# Reading the interface between a minibinder and desulfoferrodoxin

Desulfoferrodoxin is a bacterial iron protein that protects cells by reducing superoxide. The site considered here consists mostly of beta strands and their connecting loops, offering backbone groups for hydrogen bonding among hydrophobic and charged side chains.

Target sequence: MMRRNQLYACEHCGNIVEIIQAGGPTVRCCGQAMTLLEENTRDASREKHVPVVAEADGGIRVSVGETAHPMTEEHWIPWIEVTQGATILRKHLLPGEKPEAFFAGITGPVVARAYCNLHGHWTRG

Starting minibinder, 66 residues: RLEDRRARYSANGAEFEATPNGAVARQPGFAFRVLFPDPHRLSIDLDVVPAEGTRHLNVRRIPLFQ

A model of the two together, with the target as the first chain:
């Protein structure tokens, strides 16, 4: 069953689907079932992928990760996201930018997530 | 760039809204966002498969404006 905030990938074309509101339906792509990108399970450096959350400047700063992730055209973090209750905020990034995001006006515990185009879905919280 | 052209479309009882890096599809009781690893992709081929087989929503071509 697909669940909110899960990412699914098409193994054929590479499209990514994020579940916003879960229900009974599922999504297929290119005529086939999509593959769940399990969080924090890829065989890759955790210190470069697991988001680090810091409260500062009246908000939340999220860095990916403890050691800065590459941001090249071939290997980068396309987006960083935080979830708090019903609120989801996402910052889309381009190659060459720093692998970080600031979310003003957010305080208290959040779940932070990041997607790496080569190494999948990573979360803290 | 997709961020310059936001639009909503209706297909098979669902609404679609283009976003800078993909599209959002919504229907009663189920919603998802398509995110493209390749920002130059202009369409997607998706099917929504109901848990009960009384209604099928096909999301095969979501136009992305640039």
């Amino acid at each position: 069953m697909m669940r909110r905030n899960q990412l699914y990938a098409c193994e054929h074309c590479g499209n990514i689907v994020e579940i916003i509101q879960a229900g009974g339906p599922t999504v297929r792509c290119c005529g086939q079932a999509m593959t769940l990108l399990e969080e924090n399970t890829r065989d890759a450096s955790r210190e470069k992928h697991v988001p680090v959350v810091a409260e500062a400047d009246g908000g939340i700063r999220v860095s990916v990760g403890e050691t800065a992730h590459p941001m090249t055209e071939e290997h980068w973090i396309p987006w960083i996201e935080v979830t708090q209750g019903a609120t989801i905020l996402r910052k889309h990034l381009l190659p060459g930018e720093k692998p970080e995001a600031f979310f003003a006006g957010i305080t208290g515990p959040v779940v932070a997530r990041a997607y790496c185009n080569l190494h999948g879905h990573w979360t803290r919280g | 760039r997709l961020e310059d052209r936001r639009a909503r479309y209706s297909a098979n009882g669902a609404e679609f809204e283009a976003t800078p890096n993909g599209a959002v599809a919504r229907q009663p009781g189920f919603a998802f966002r398509v995110l493209f690893p390749d920002p130059h992709r202009l369409s997607i081929d998706l099917d929504v498969v109901p848990a009960e087989g009384t209604r099928h929503l096909n999301v095969r071509r979501i136009p992305l404006f640039q």

The binder meets this site mainly through its fourth and fifth strands. The fourth runs along the target from Ile16 to Gln21, and the fifth follows the target from Thr26 to Cys30. All structures and binding effects here are computed, and only experiments could confirm them.

Each mutant is made from the incumbent, the best design so far, and compared with it. Edits carry forward only when their mutant becomes the new incumbent.

## Along the fifth strand

The first mutant, D45L, is predicted to be harmful. The binder's Asp45 makes a backbone hydrogen bond with target Cys30, and with leucine there the complex has no reliable predicted arrangement. Leucine has the same backbone groups, so that bond alone does not explain the result.

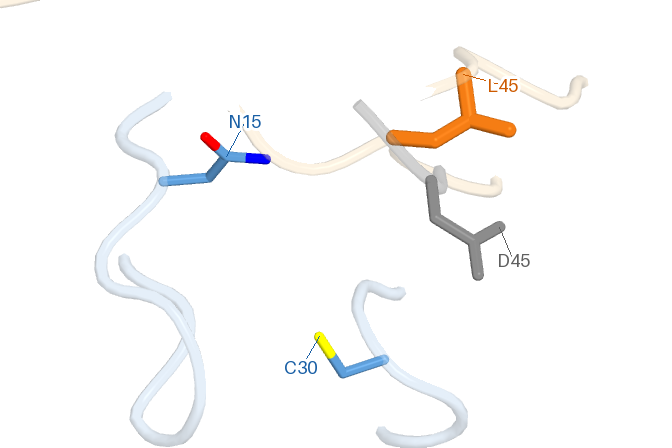
D45L near target Asn15 and Cys30, with the old side chain gray, the new one orange and target residues blue. Only one of the repeated predictions is pictured each time, with dashes for its possible hydrogen bonds; only those that persist from model to model count as bonds in the text.

P50S is predicted to be beneficial, and this mutant becomes the incumbent. The binder's Pro50 only grazes target Pro25, whereas serine settles against it. Removing the proline ring may let this end of the strand relax toward the target.

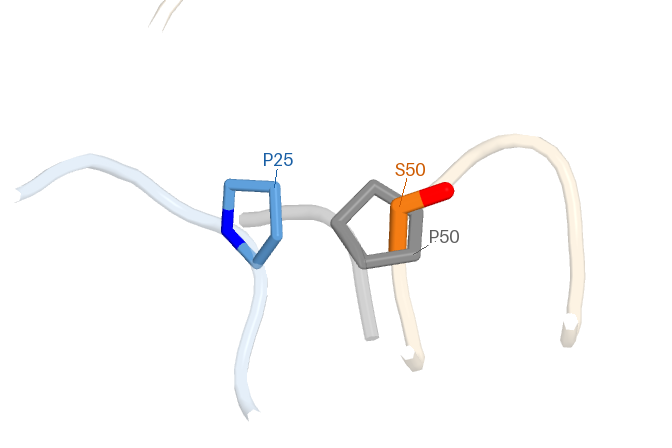
P50S beside target Pro25.

The predicted effect of I44V is also positive, and the edit is kept. Isoleucine and valine both rest against target Asn15, while the binder's Phe30 loses its contact with target Ile19. Valine retains the branched shape that suits a strand with less bulk, but the contacts offer no clear reason for the gain.

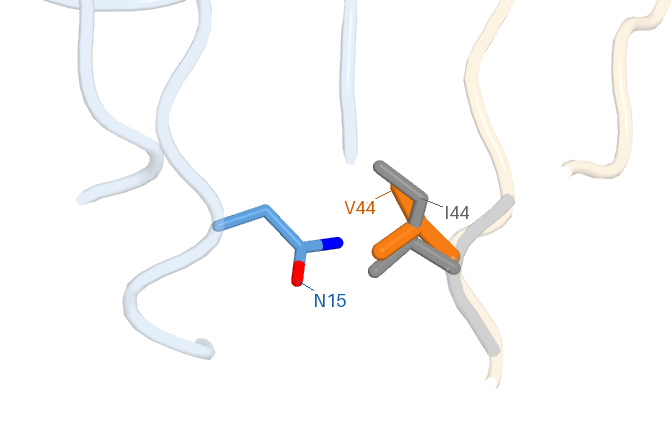
I44V next to target Asn15.

L46W is predicted to be strongly deleterious. The binder's Leu46 sits against target Val27 and Cys29, and the tryptophan mutant cannot be placed on the target with confidence. The large indole ring probably needs more room than the paired strands allow.

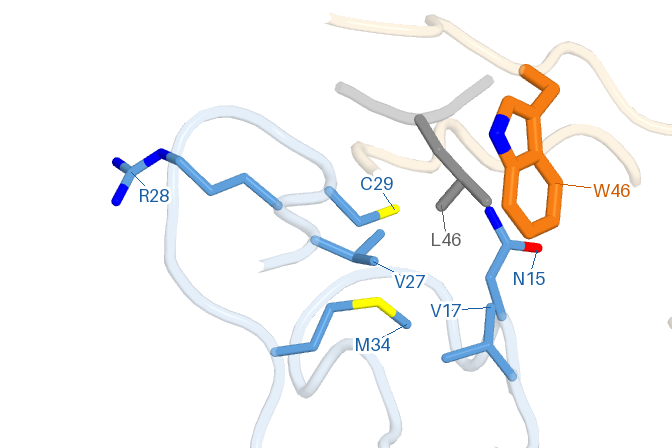
L46W laid onto the incumbent's pose, among target Val17, Val27, Cys29 and Met34.

## The loops and the strand edges

The mutant N21F/P37T/S43P is predicted to bind worse. In the binder's loops, Phe21 leans on target His92, which asparagine only brushed, while Thr37 keeps proline's contact with target Trp79 but loses Ile16 and Pro78. Binder position 43 has no lasting target contact either way. A proline there could distort the fifth strand, though the three effects cannot be separated.

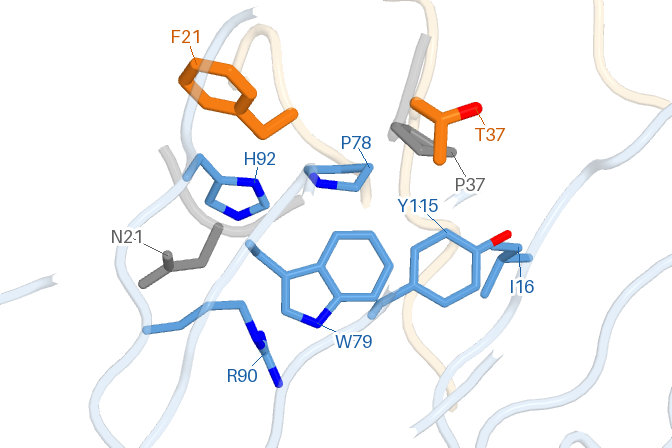
P37T and N21F with target Ile16, Pro78, Trp79 and His92.

V49E has a large negative predicted effect. The binder's Val49 pairs its backbone with target Thr26 and lies against target Arg28. Glutamate might seem a natural partner for that arginine, yet no dependable complex emerges. Valine's compact shape and preference for strands may matter more here than an opposite charge.

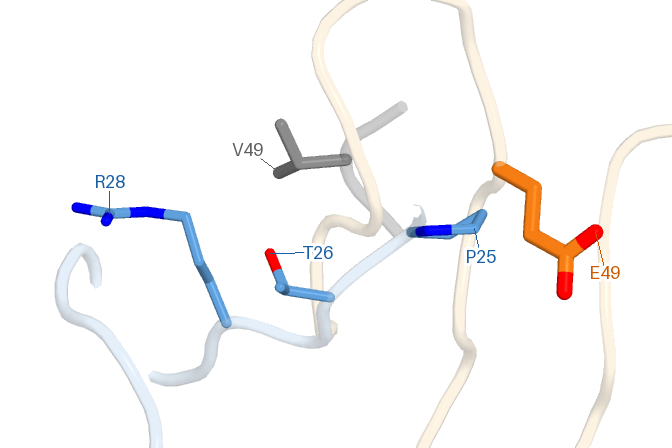
V49E superimposed on the incumbent's pose, near target Pro25, Thr26 and Arg28.

## The fourth strand and its neighbours

L2I/F30Y/F32S is predicted to be very harmful. On the binder's fourth strand, Tyr30 loses phenylalanine's contacts with target Ala22 and Thr26. Ser32 still meets target Val17 and Ile19 but no longer reaches Val27, and binder position 2 gives up a faint touch on target Leu94. A small polar serine on a hydrophobic patch is a plausible culprit, although it is not tested alone.

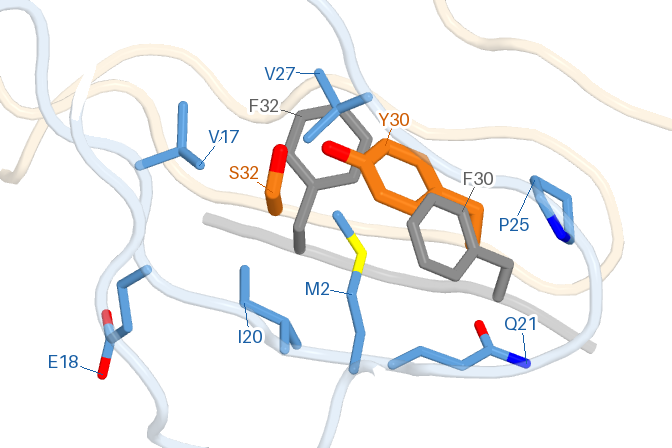
F30Y and F32S with target Met2, Val17, Pro25 and Val27.

E3H/G29A/R33L is inferior by the score. The binder's Arg33 forms a salt bridge with target Glu18, despite sitting near the like charge of target Arg90. Leucine preserves the backbone bond to Glu18 and the contact with target Ile20, but it cannot pair charges, which may be the cost. The two loop edits make only glancing contacts.

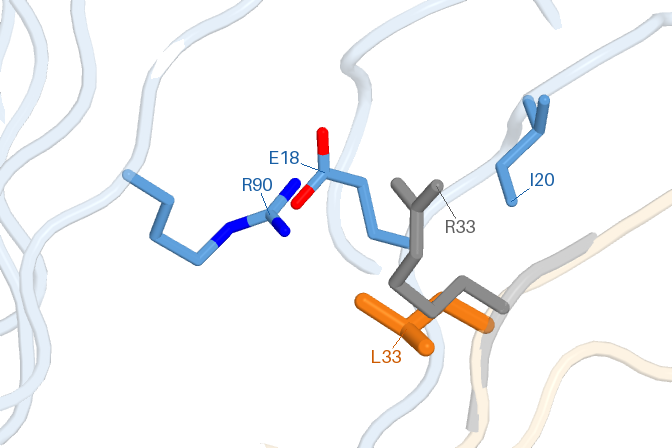
R33L beside target Glu18, Ile20 and Arg90.

E3H/R33F/V49L is likewise predicted to be deleterious. The binder's Phe33 spreads across target Ile20, Arg90 and His92, again without the salt bridge. His3 makes no steady contact, and Leu49 keeps valine's partners. Elsewhere, packing on target Pro78 and Leu94 disappears, so the ring's wider reach comes alongside several losses.

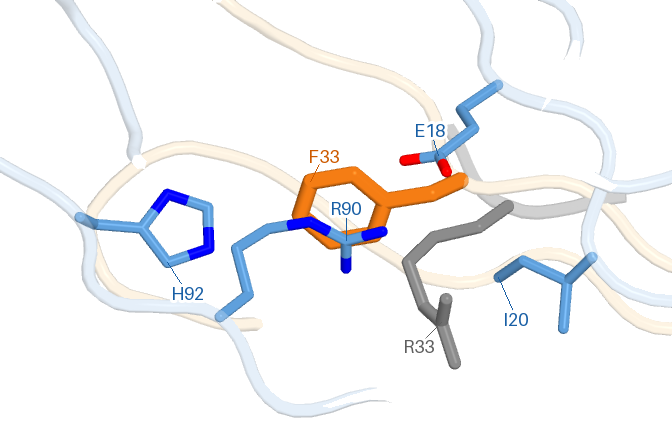
R33F with target Glu18, Ile20, Arg90 and His92.

## Polar contacts around the strands

N21F/P37T/D47E is predicted to be helpful, and all three edits enter the incumbent. On the binder's fifth strand, Glu47 keeps aspartate's backbone bond to target Arg28 and adds a salt bridge, presumably through its longer reach. Phe21 again rests on target His92. Thr37 leaves target Ile16 and Trp79, now hydrogen bonding with the Gly14 backbone and Trp76 while touching Pro78 and Tyr115.

The same two loop edits rank lower when combined with S43P. The difference could reflect gaining Glu47, avoiding Pro43, or both.

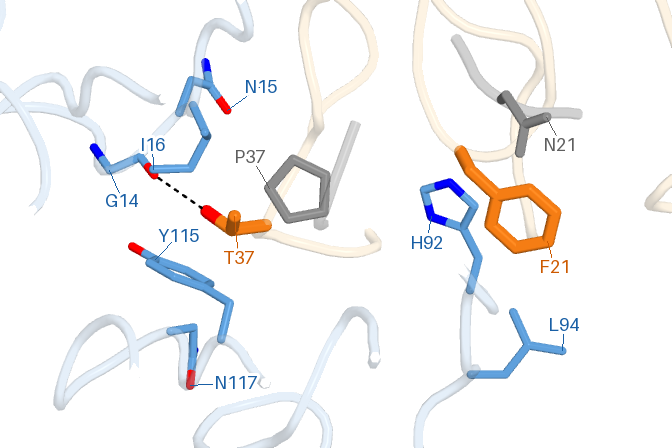
P37T and N21F with target Gly14, Asn15, His92 and Tyr115.

L35E/R41K is predicted to bind better and takes over as the incumbent. On the binder's fourth strand, Glu35 retains the backbone bond to target Ile16 and the contact with Trp79, trading leucine's packing on Ile16 for a hydrogen bond to target His92. This mixed surface may suit a carbon stem with a polar tip. In the binder's loop, Lys41 stays as peripheral as the arginine was, and Thr37 shifts its backbone bond from target Trp76 to Asn15. Neither edit can take sole credit.

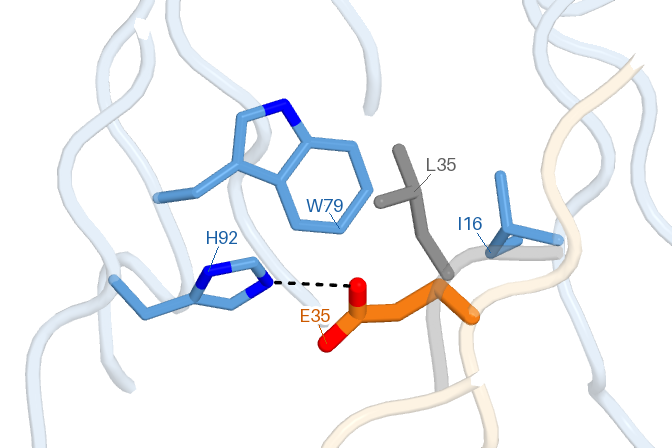
L35E among target Ile16, Trp79 and His92.

A31S/V44Q is predicted to be highly deleterious. The binder's Ser31 keeps the backbone bonds to target Ile20 and Gln21 but loses alanine's packing on Ile20. Gln44 skims only target Asn15, and neighbouring binder Asp45 loses its backbone bond to target Cys30. Each edit makes a nonpolar strand position polar, and either could loosen the fit.

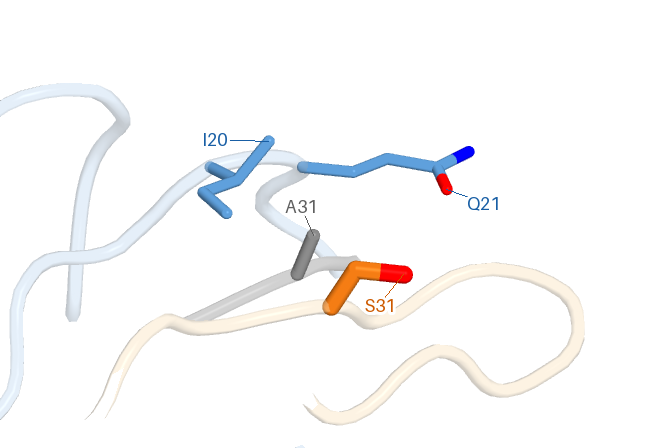
A31S next to target Ile20 and Gln21.

## The patch around target Pro25

F30A is predicted to be harmful. The binder's Phe30 spans target Ile19, Ala22, Pro25, Thr26 and Val27, whereas alanine reaches only Pro25. New packing elsewhere does not compensate, which suggests that the ring usefully fills the space where the target chain turns.

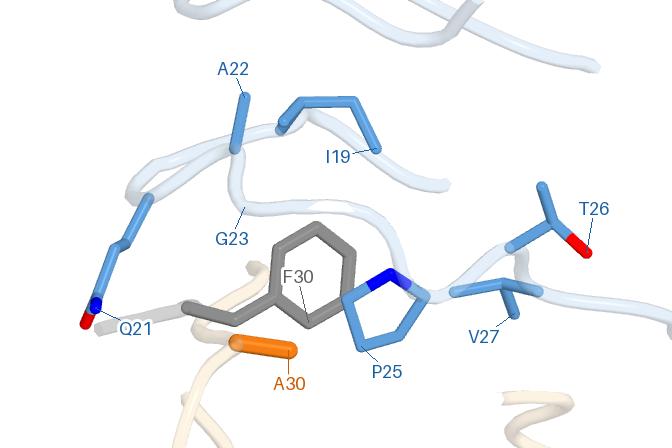
F30A with target Ile19, Ala22, Pro25, Thr26 and Val27.

For F30H, the predicted effect is negative too. Histidine supplies a ring, yet like alanine it holds on only to target Pro25. It is smaller and more polar than phenylalanine, so this patch appears to favor hydrophobic bulk beyond what histidine offers.

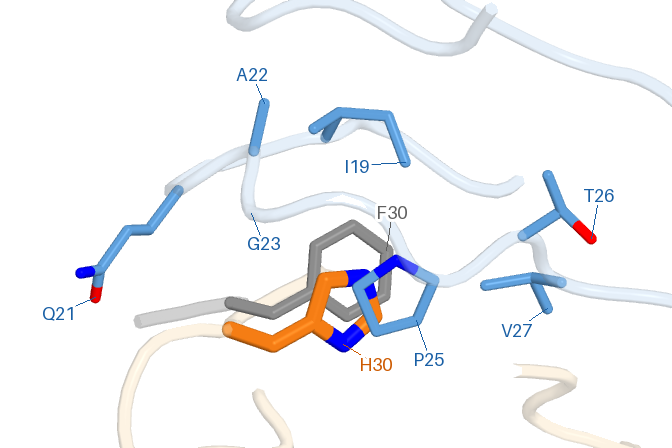
F30H with target Ile19, Ala22, Pro25, Thr26 and Val27.

G29Q/F30V/R33K is far inferior by the score. The binder's loop residue Gln29 gains a backbone bond to target Gly23 and contact with Pro25, but Val30 retains only Pro25 from the phenylalanine's patch. Lys33 loses the salt bridge to target Glu18 and the packing on Ile20 while remaining near positive Arg90. Losses at both strand positions probably add up, and keeping the charge does not preserve arginine's contacts in this mutant.

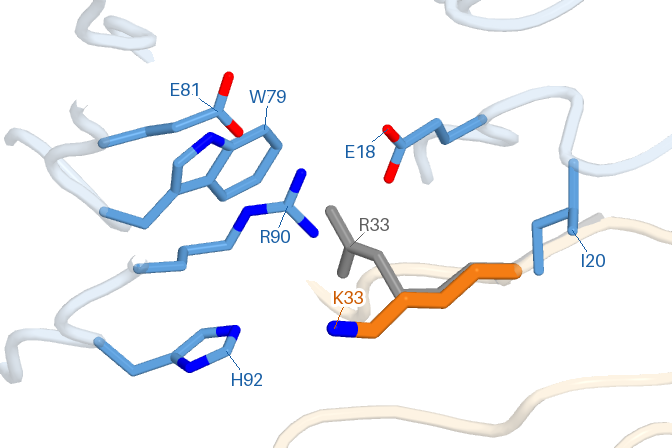
R33K near target Glu18, Ile20 and Arg90.

## Side chains across both strands

G29Q/A31E/L46F is predicted to bind much worse. The binder's Gln29 merely brushes the target this time, while Glu31 keeps its backbone bonds and adds packing on target Gln21. Phe46 extends beyond leucine's partners to target Val17 and Met34. These added contacts do not explain the decline, though crowding or a poorly accommodated charge might.

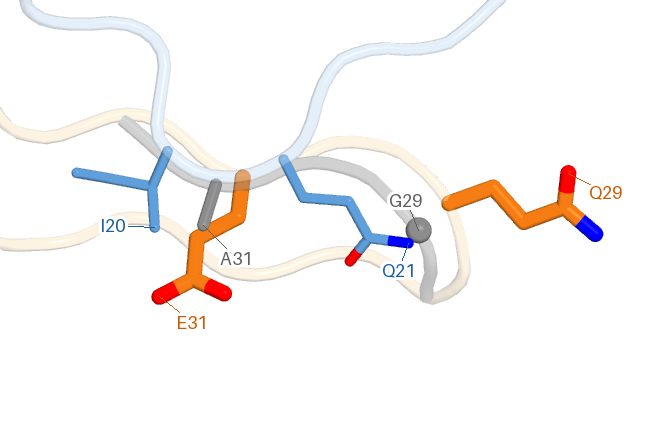
A31E and G29Q beside target Ile20 and Gln21.

On its own, V49L is predicted to be strongly harmful. Leucine keeps both the backbone bond to target Thr26 and the contact with Arg28, so the contacts leave the penalty unexplained. Together with V49E, it hints that this strand position prefers valine's branching close to the backbone. The earlier mutant containing V49L falls less far, so the cost may depend on the surrounding sequence.

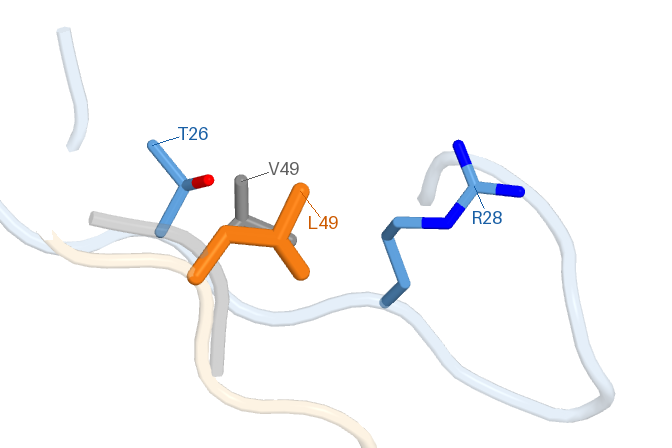
V49L with target Thr26 and Arg28.

The predicted effect of R33L/F36D/V48I is sharply negative. The binder's Leu33 forfeits the salt bridge to target Glu18, Asp36 in the loop loses phenylalanine's contact with target Asn15, and Ile48 only skims target Pro25, where valine rested. The whole binder shifts, breaking hydrogen bonds to target His92 and Gly14, although binder Glu35 gains a salt bridge to target Arg90. No single edit can be blamed.

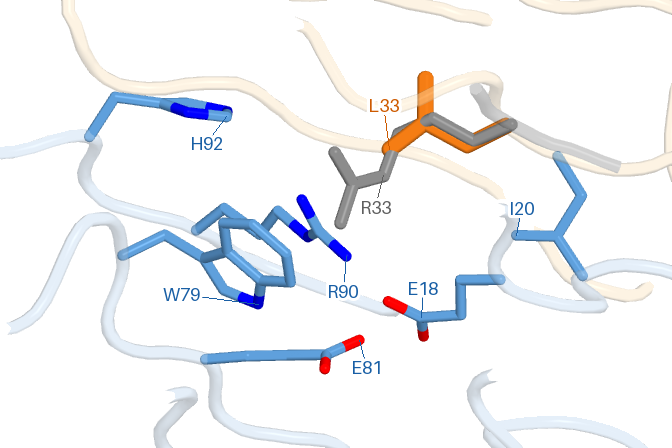
R33L among target Glu18, Ile20, Arg90 and His92.

A31P/R33Q is predicted to be very deleterious. No trustworthy placement on the target results, so the explanation rests on the old contacts. The binder's Ala31 bonds through its backbone to target Ile20 and Gln21, and proline lacks the amide hydrogen used in such pairing. Glutamine at binder position 33 also lacks the charge for a salt bridge with target Glu18. Either change could contribute.

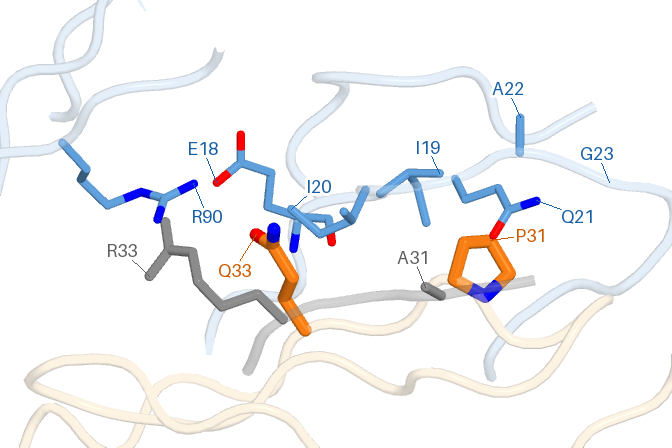
R33Q and A31P laid onto the incumbent's pose, near target Glu18, Ile20, Gln21 and Arg90.

## The interface as a whole

The best design is the incumbent established by L35E/R41K. It carries N21F/L35E/P37T/R41K/I44V/D47E/P50S and is predicted to bind far better than the start, with a confidently modelled interface.

Final sequence: RLEDRRARYSANGAEFEATPFGAVARQPGFAFRVEFTDPHKLSVDLEVVSAEGTRHLNVRRIPLFQ

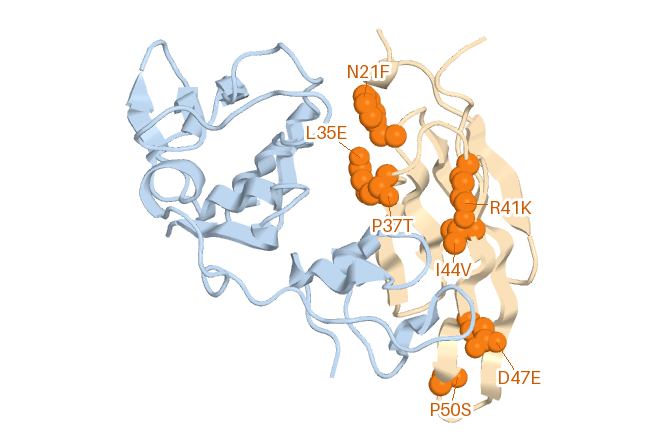
The final complex, with the target pale blue, the binder pale orange and side chains that differ from the start shown as orange spheres.

The predictions favor a binder that pairs backbone to backbone with the target's strands. Binder positions 31, 33 and 35 follow the target from Gln21 to Ile16, while 45, 47 and 49 pair with target Cys30, Arg28 and Thr26. Closely fitted hydrophobic side chains accompany that pairing: the binder's Phe30, Phe32 and Leu46 gather around target Val27, with a small alanine at 31 and valine at 49.

Around this core, the favored designs match polar partners, with binder Arg33 meeting target Glu18, Glu47 meeting target Arg28, Glu35 meeting target His92 and Thr37 meeting the target's Gly14 backbone. Support for these, and for binder Phe21, comes from combined edits. Valine at 44 and serine at 50 are each predicted to help on their own.

The predictions argue against a smaller or more polar residue at binder position 30, leucine at 45, tryptophan at 46, and leucine or glutamate at 49. Less directly, they disfavor replacing Arg33, putting serine at 32 or phenylalanine at 46, and introducing proline into the pairing strands. Extra contact is no guarantee of a better predicted binder, and the preferred side chains are those that fit their patch while leaving the backbone pairing intact.